# Side-chain variants of a minibinder against DsrE

The surface that the binder covered on the sulfur reduction protein DsrE, from the Asgard group, was formed by two helical stretches. Leucine, methionine and tyrosine side chains lay there among threonines, an arginine and several glutamates.

Target sequence: MTKLTVMIFEAPYGREKAYTALRFALTALTDGHEVTVILIQDGVYLAKNKQDPAEYPNTYEYLQMAIEEGLKIIVCGVCCQARGINKDELMDEAVIVGMHEIVDACGKSENTISF

Starting minibinder, 76 residues: SILRAIRVKLLEFKAMAREMVREGRGPRRTMEEIYSIAEEFKAVLLRMEKEGTGDKQEIKELKRIIFKIFVLLMNV

Modelled complex:
Amino acid sequence: MTKLTVMIFEAPYGREKAYTALRFALTALTDGHEVTVILIQDGVYLAKNKQDPAEYPNTYEYLQMAIEEGLKIIVCGVCCQARGINKDELMDEAVIVGMHEIVDACGKSENTISF
Amino acid sequence: SILRAIRVKLLEFKAMAREMVREGRGPRRTMEEIYSIAEEFKAVLLRMEKEGTGDKQEIKELKRIIFKIFVLLMNV
């Protein structure tokens, strides 16, 4: 059992990195690790509410299941502001944070993996 | 009991999903069927949890097994 942080820089749907990052995070959860997902830059789009993609795997559903299993999600507030994303457009479970909190999460983890 | 019956089937699904991951392939119809039935079991467990029926620890364990099955299917 370890503490992992997974930083996700890319938007879901049409780009494989976000999906692969979720596969990694969910697999780590099922293996008994403590996982925090950090959404930064375009990665903030993973936390948008009520996603129902027509042709891509639904990463929103995967996040919802992972939250029930203890996944923590923190989202860069500045990155949301830069993209015109309001708090009410994000899942309730996503905690909007600043860079100090992001650094703190990484510093408290045994490993930080970026996608 | 219903929880025991769900556990037996979920353990069967977990074993099937693990084998599919090990082989790197699995029939799409079978994977979809496992997913669908596991979702039905999840709904039953959530209803029991809300109603306060059944052993809470066993319900929690079964929900975790369902999550593991879903993650295994992602890795096929």

Every structure and outcome here reflects a prediction model's reading of the interface, and none was measured in a laboratory.

The starting design laid its third helix against this surface. Each step introduced one mutation into the template, meaning the best design up to that point.

Step 1. V71I lengthened a valine of binder helix 3 that rested against target residues L26, T27 and T30. The variant was predicted to bind worse, and the model could not place it reliably on the target. Isoleucine adds only one carbon, so the space around the valine may already have been filled.

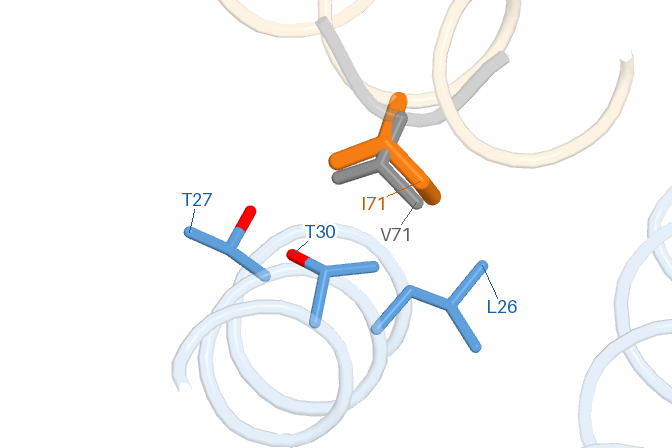
Binder mutation V71I, with the old side chain in gray, the new one in orange and target residues L26, T27 and T30 in blue. Only one of the repeated predictions is pictured each time, with dashes for its possible hydrogen bonds; the description keeps to bonds found in a majority of the models.

Step 2. M74E put glutamate in place of a helix 3 methionine that touched Y19, R23, L26 and Y62 of the target. By the model, this design was far less likely to bind, and no dependable arrangement emerged. Although R23 offered a positive charge, the cost of stripping water from a carboxylate in largely nonpolar surroundings probably outweighed any attraction.

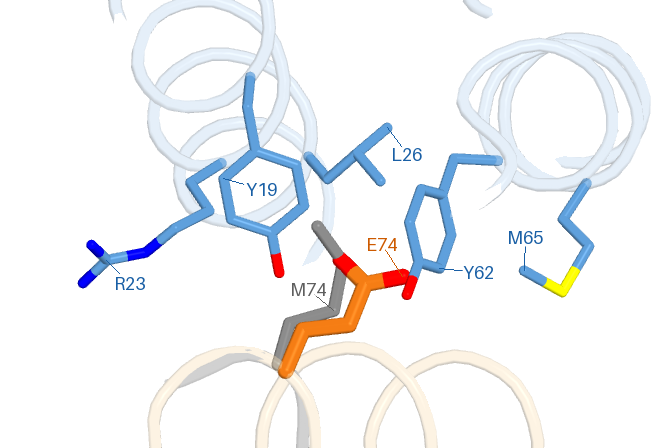
M74E laid onto the template's pose, beside target Y19, R23, L26, Y62 and M65.

Step 3. V71A shortened the binder valine that met target L26, T27 and T30. The mutation was expected to hurt greatly, and it left the binder's position uncertain. Alanine suits a helix well, so the likelier cause was the loss of the two methyl groups that had reached the target.

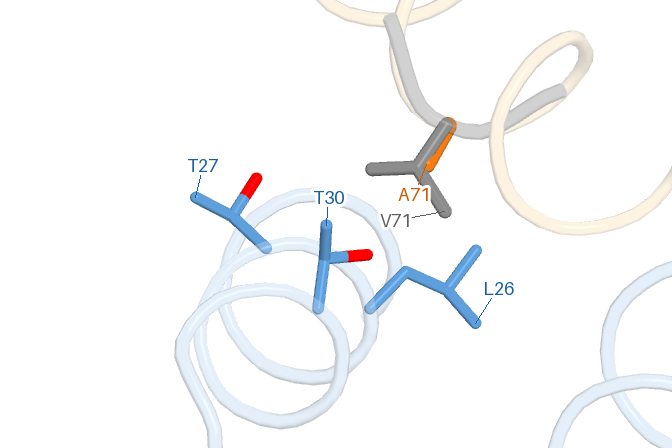
V71A with target residues L26, T27 and T30.

Step 4. V71N exchanged the same valine, seated against target L26, T27 and T30, for an amide of similar size. Predicted binding was far worse, with no trustworthy complex to inspect. Asparagine can in principle hydrogen-bond to threonine, but this spot apparently called for a nonpolar surface.

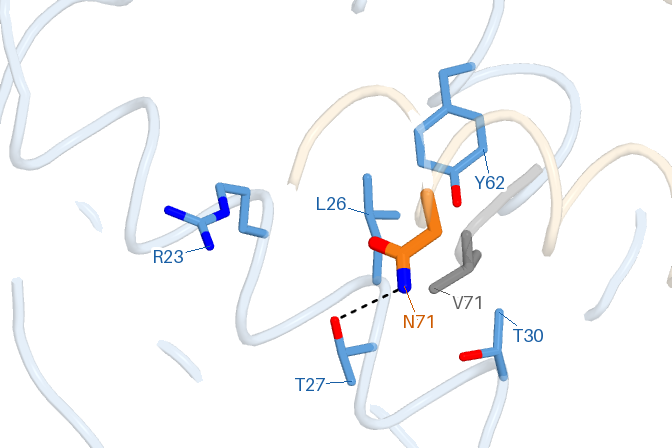
V71N among target residues R23, L26, T27, T30 and Y62.

Step 5. N75W placed tryptophan near the end of helix 3, where asparagine had formed hydrogen bonds to target R23 and T27. The model judged binding much less likely and did not settle on a placement. The indole ring probably could not reproduce the bonds of the small amide, and its bulk may have been hard to accommodate.

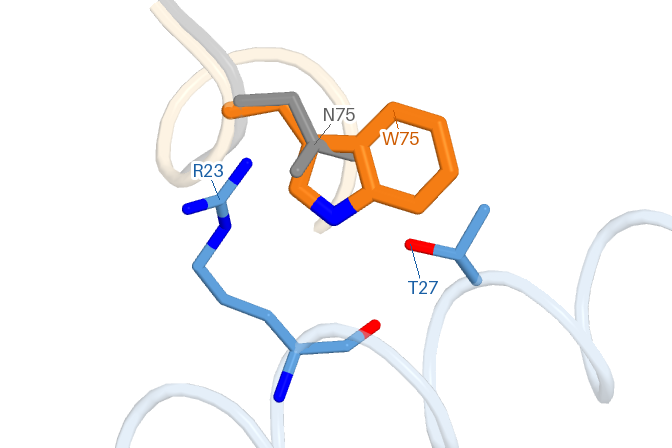
N75W overlaid on the template's pose, with target R23 and T27.

Step 6. F70Y added a hydroxyl to a helix 3 ring that leaned on target M65. The variant was predicted to bind about as well as the template, which was retained. Tyrosine kept the M65 contact, while binder K68 lost touch with target T30. The shared aromatic ring presumably did the work in both designs.

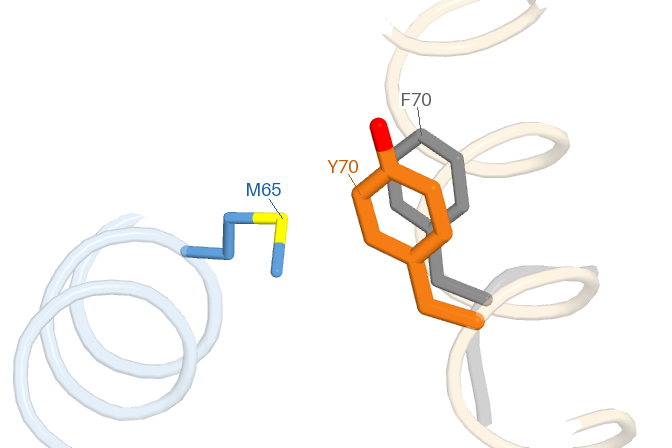
F70Y next to target M65.

Step 7. V71E brought a negative charge to the binder position facing target L26, T27 and T30. It was expected to hurt severely, and the resulting complex was too uncertain to read. Burial of a charge was a plausible cause. Together with the isoleucine, alanine and asparagine variants, this suggested a site selective for both size and nonpolar character.

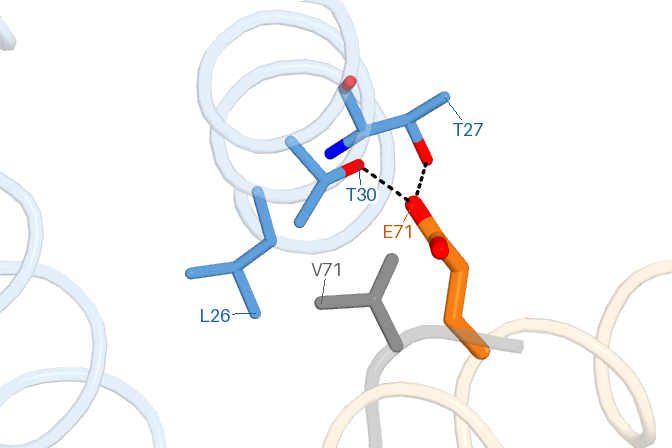
V71E facing target L26, T27 and T30.

Step 8. V8A trimmed a valine in binder helix 1 that had no consistent contact with the target. By the model, the likelihood of binding hardly moved, and the starting design remained the template. Alanine made no lasting contact either, and the binder's fold apparently tolerated the smaller residue.

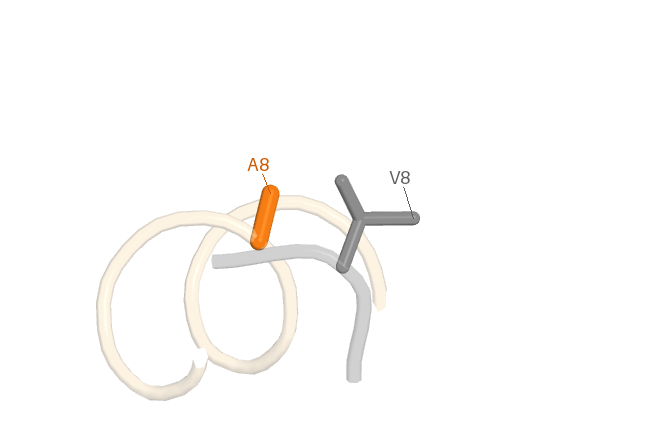
V8A, with no target residue near enough to be drawn.

Step 9. E39R reversed the charge of a helix 2 glutamate that had no regular partner on the target. This variant was predicted to bind better and became the template. R39 lay against target E61 and formed a salt bridge with it, while the contacts of binder K68 with target T30 and of binder M74 with target L26 lapsed. Turning a possible repulsion into an attraction probably explained the gain.

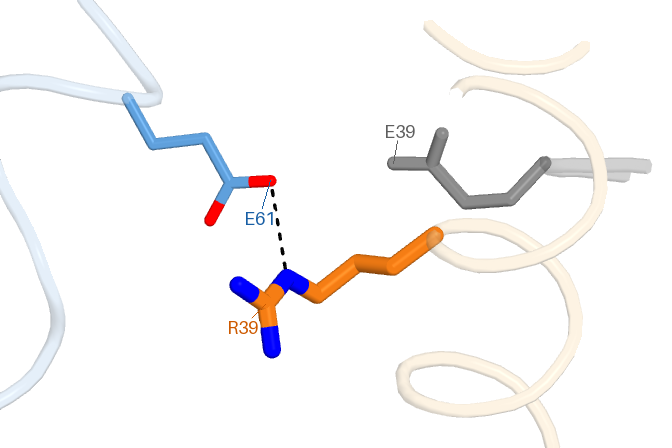
E39R with target residue E61.

Step 10. M74V substituted a short, branched side chain for the binder methionine, which now touched target Y19, R23 and Y62. Binding became less likely, by the model. V74 still met R23 and Y62 and made a backbone hydrogen bond with R23, but it missed Y19. Binder K42 also parted from target M65, and binder F67 from target A66. Valine seemed to lack the reach and flexibility of methionine.

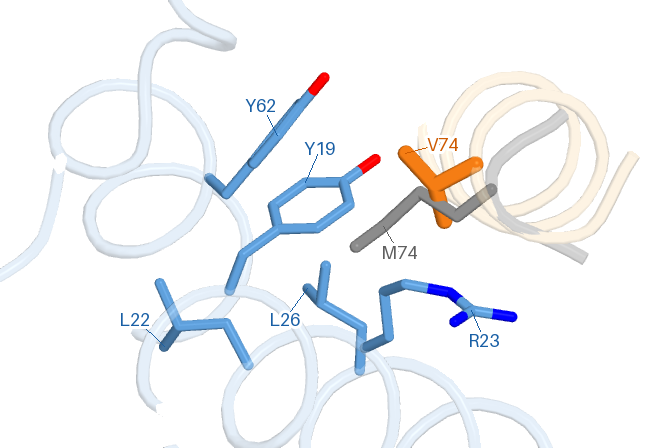
M74V among target Y19, L22, R23, L26 and Y62.

Step 11. N75Y set tyrosine where the binder's asparagine hydrogen-bonded to target R23 and T27. The design was predicted to bind far worse and could not be positioned with confidence. Tyrosine has a polar group, but carries it at the far end of a rigid ring. As with tryptophan, a large aromatic residue appeared to be a poor substitute for the compact amide.

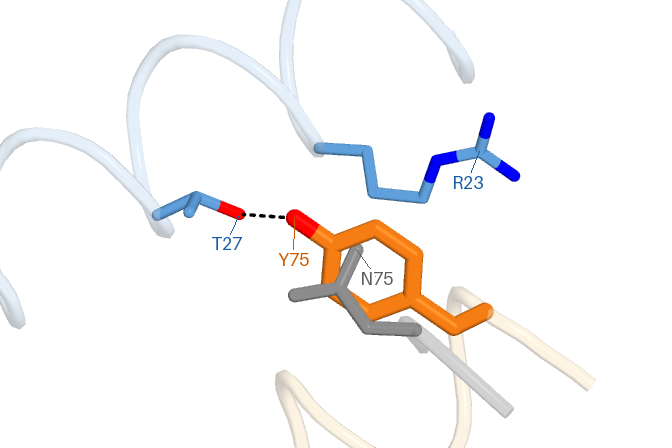
N75Y beside target R23 and T27.

Step 12. F67V removed a helix 3 ring that spanned both target helices, touching L26, L29, T30, M65, A66 and E69. The mutation was expected to hurt. Valine reached only E69. Binder M74 regained target L26, but binder K42 lost its packing with target M65, binder R64 its packing with target E69, and binder K63 its salt bridge to target E68. Vacating this largely nonpolar patch probably loosened the surrounding interface.

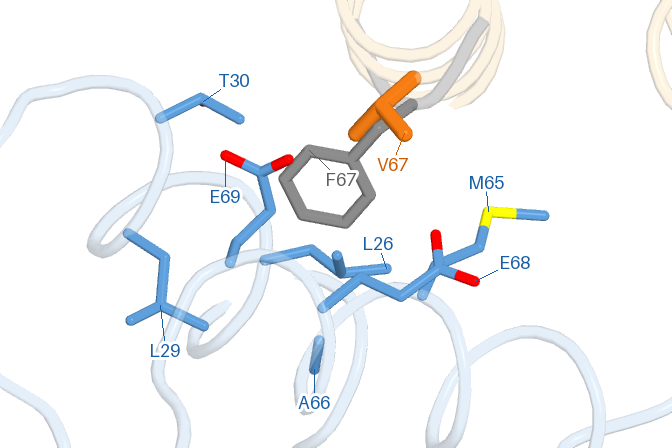
F67V with target L26, L29, T30, M65, A66, E68 and E69.

Step 13. F67W enlarged that same ring, which sat between target L26, L29 and T30 on one side and M65, A66 and E69 on the other. The model found this variant far less likely to bind and gave it no reliable placement. The indole may have been too large for the space, which would make overfilling this site more costly than underfilling it.

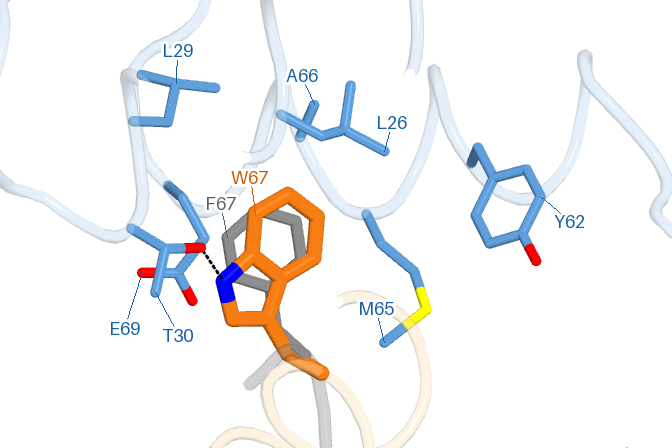
F67W amid target L26, L29, T30, Y62, M65, A66 and E69.

Step 14. R64K swapped one basic residue for another in helix 3, where arginine lay along target E69 and formed a salt bridge with it. Predicted binding was essentially unchanged, and the template kept arginine. Lysine still touched E69 but without the salt bridge, suggesting that this ion pair added little beyond a nearby positive charge.

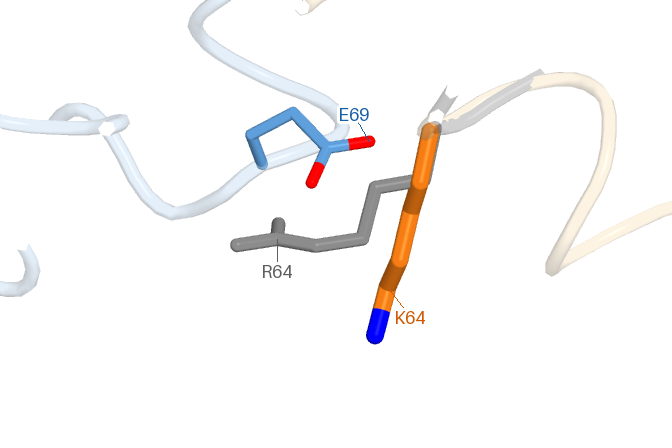
R64K next to target E69.

Step 15. Y35K replaced a helix 2 tyrosine that hydrogen-bonded to target E61. The mutation was expected to help, and it joined E39R in the template. K35 itself only grazed target Y62. Binder K42 left target M65 and formed a salt bridge with target E68, while binder K63 lost its own bridge to E68. Extra positive charge near the target's glutamates may have contributed, but the contacts did not clearly explain the result.

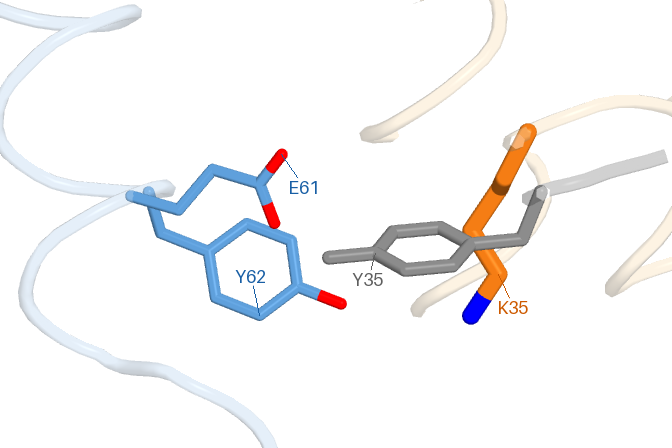
Y35K with target E61 and Y62.

Step 16. M74L put leucine, similar in volume and also nonpolar, in place of the binder methionine against target Y19, R23 and Y62. The variant was predicted to bind worse. Leucine kept those partners, although neighboring binder N75 no longer packed against R23. Since valine had also fallen short, a flexible, unbranched nonpolar chain may have followed this surface more closely.

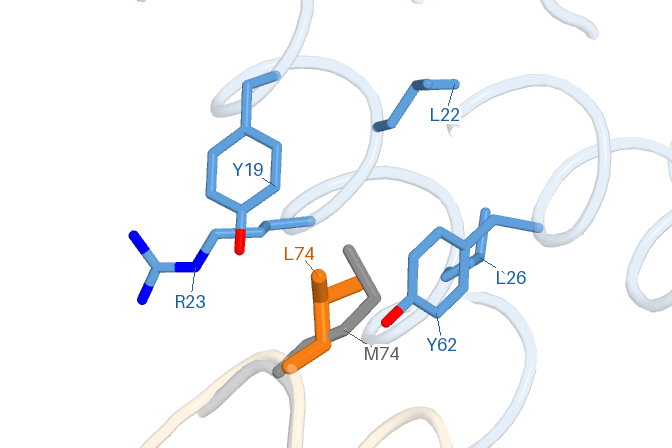
M74L among target Y19, L22, R23, L26 and Y62.

Step 17. R64K was made again, now in the template carrying K35, where the arginine still touched target E69 and paired with its charge. It was expected neither to help nor to hurt, and it was not carried forward. Lysine made only glancing contact with E69, again implying that little depended on this salt bridge.

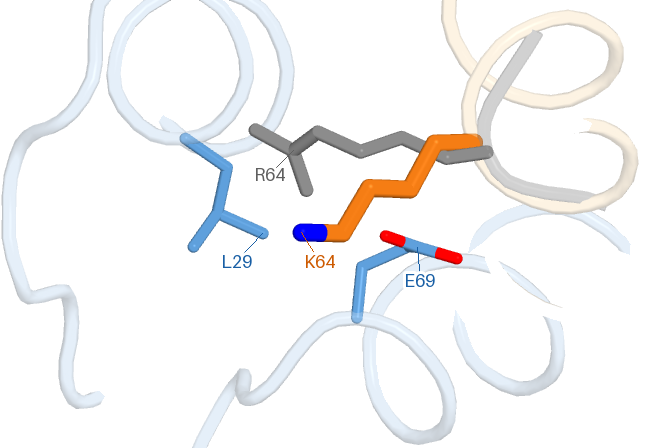
R64K with target L29 and E69.

Step 18. K42R changed the helix 2 lysine that formed a salt bridge with target E68. By the model, the variant was more likely to bind, and it became the template. R42 kept the bridge and also lay against target M65, while binder K63 recovered its bridge to E68. The longer arginine, with its broad guanidinium group, probably could serve a charged and a nonpolar partner at once.

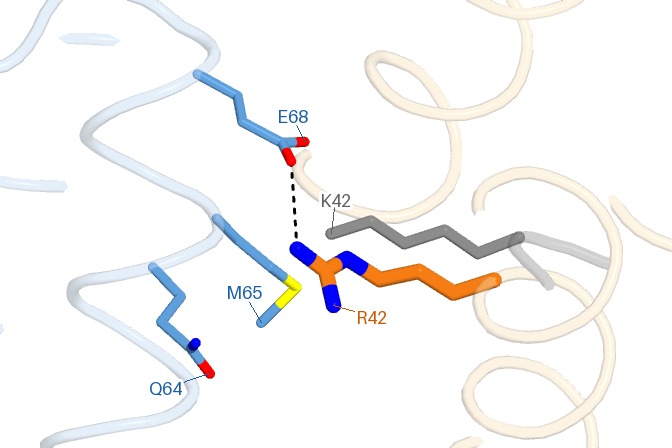
K42R beside target Q64, M65 and E68.

The best design of the series carried Y35K, E39R and K42R, all in helix 2, and was predicted to bind far better than the start. The model was confident in its interface.

Final sequence: SILRAIRVKLLEFKAMAREMVREGRGPRRTMEEIKSIAREFRAVLLRMEKEGTGDKQEIKELKRIIFKIFVLLMNV

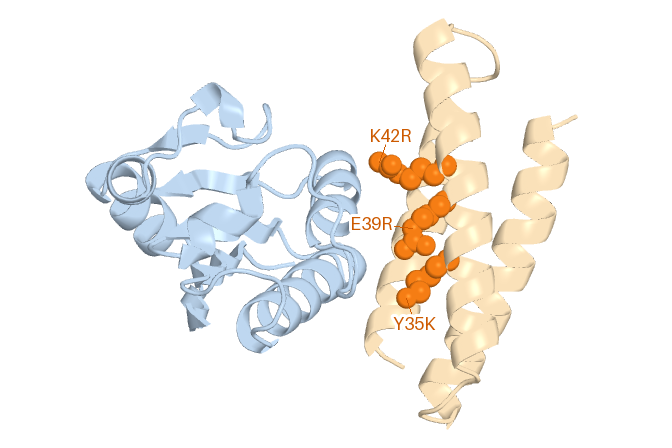
The whole final complex, with the target in pale blue, the binder in pale orange and the side chains changed from the start as orange spheres.

For this target, the predictions favored a closely fitted nonpolar core on binder helix 3. This meant phenylalanine at 67 between the two target helices, valine at 71 against target L26, T27 and T30, and methionine at 74 reaching target Y19, R23 and Y62. Beside them, the small amide of binder N75 supplied hydrogen bonds to target R23 and T27. The model disfavored a smaller or larger residue at 67, a change of size or polarity at 71, branching or negative charge at 74, and aromatic bulk at 75. It allowed phenylalanine or tyrosine at 70, and arginine or lysine at 64.

Alongside that core, the predictions favored positive charge on binder helix 2: arginine at 39 for target E61, arginine at 42 for target E68 and M65, and lysine at 35, whose role was less clear. The designs expected to bind best kept the nonpolar fit intact and met the neighboring glutamates with long, basic side chains.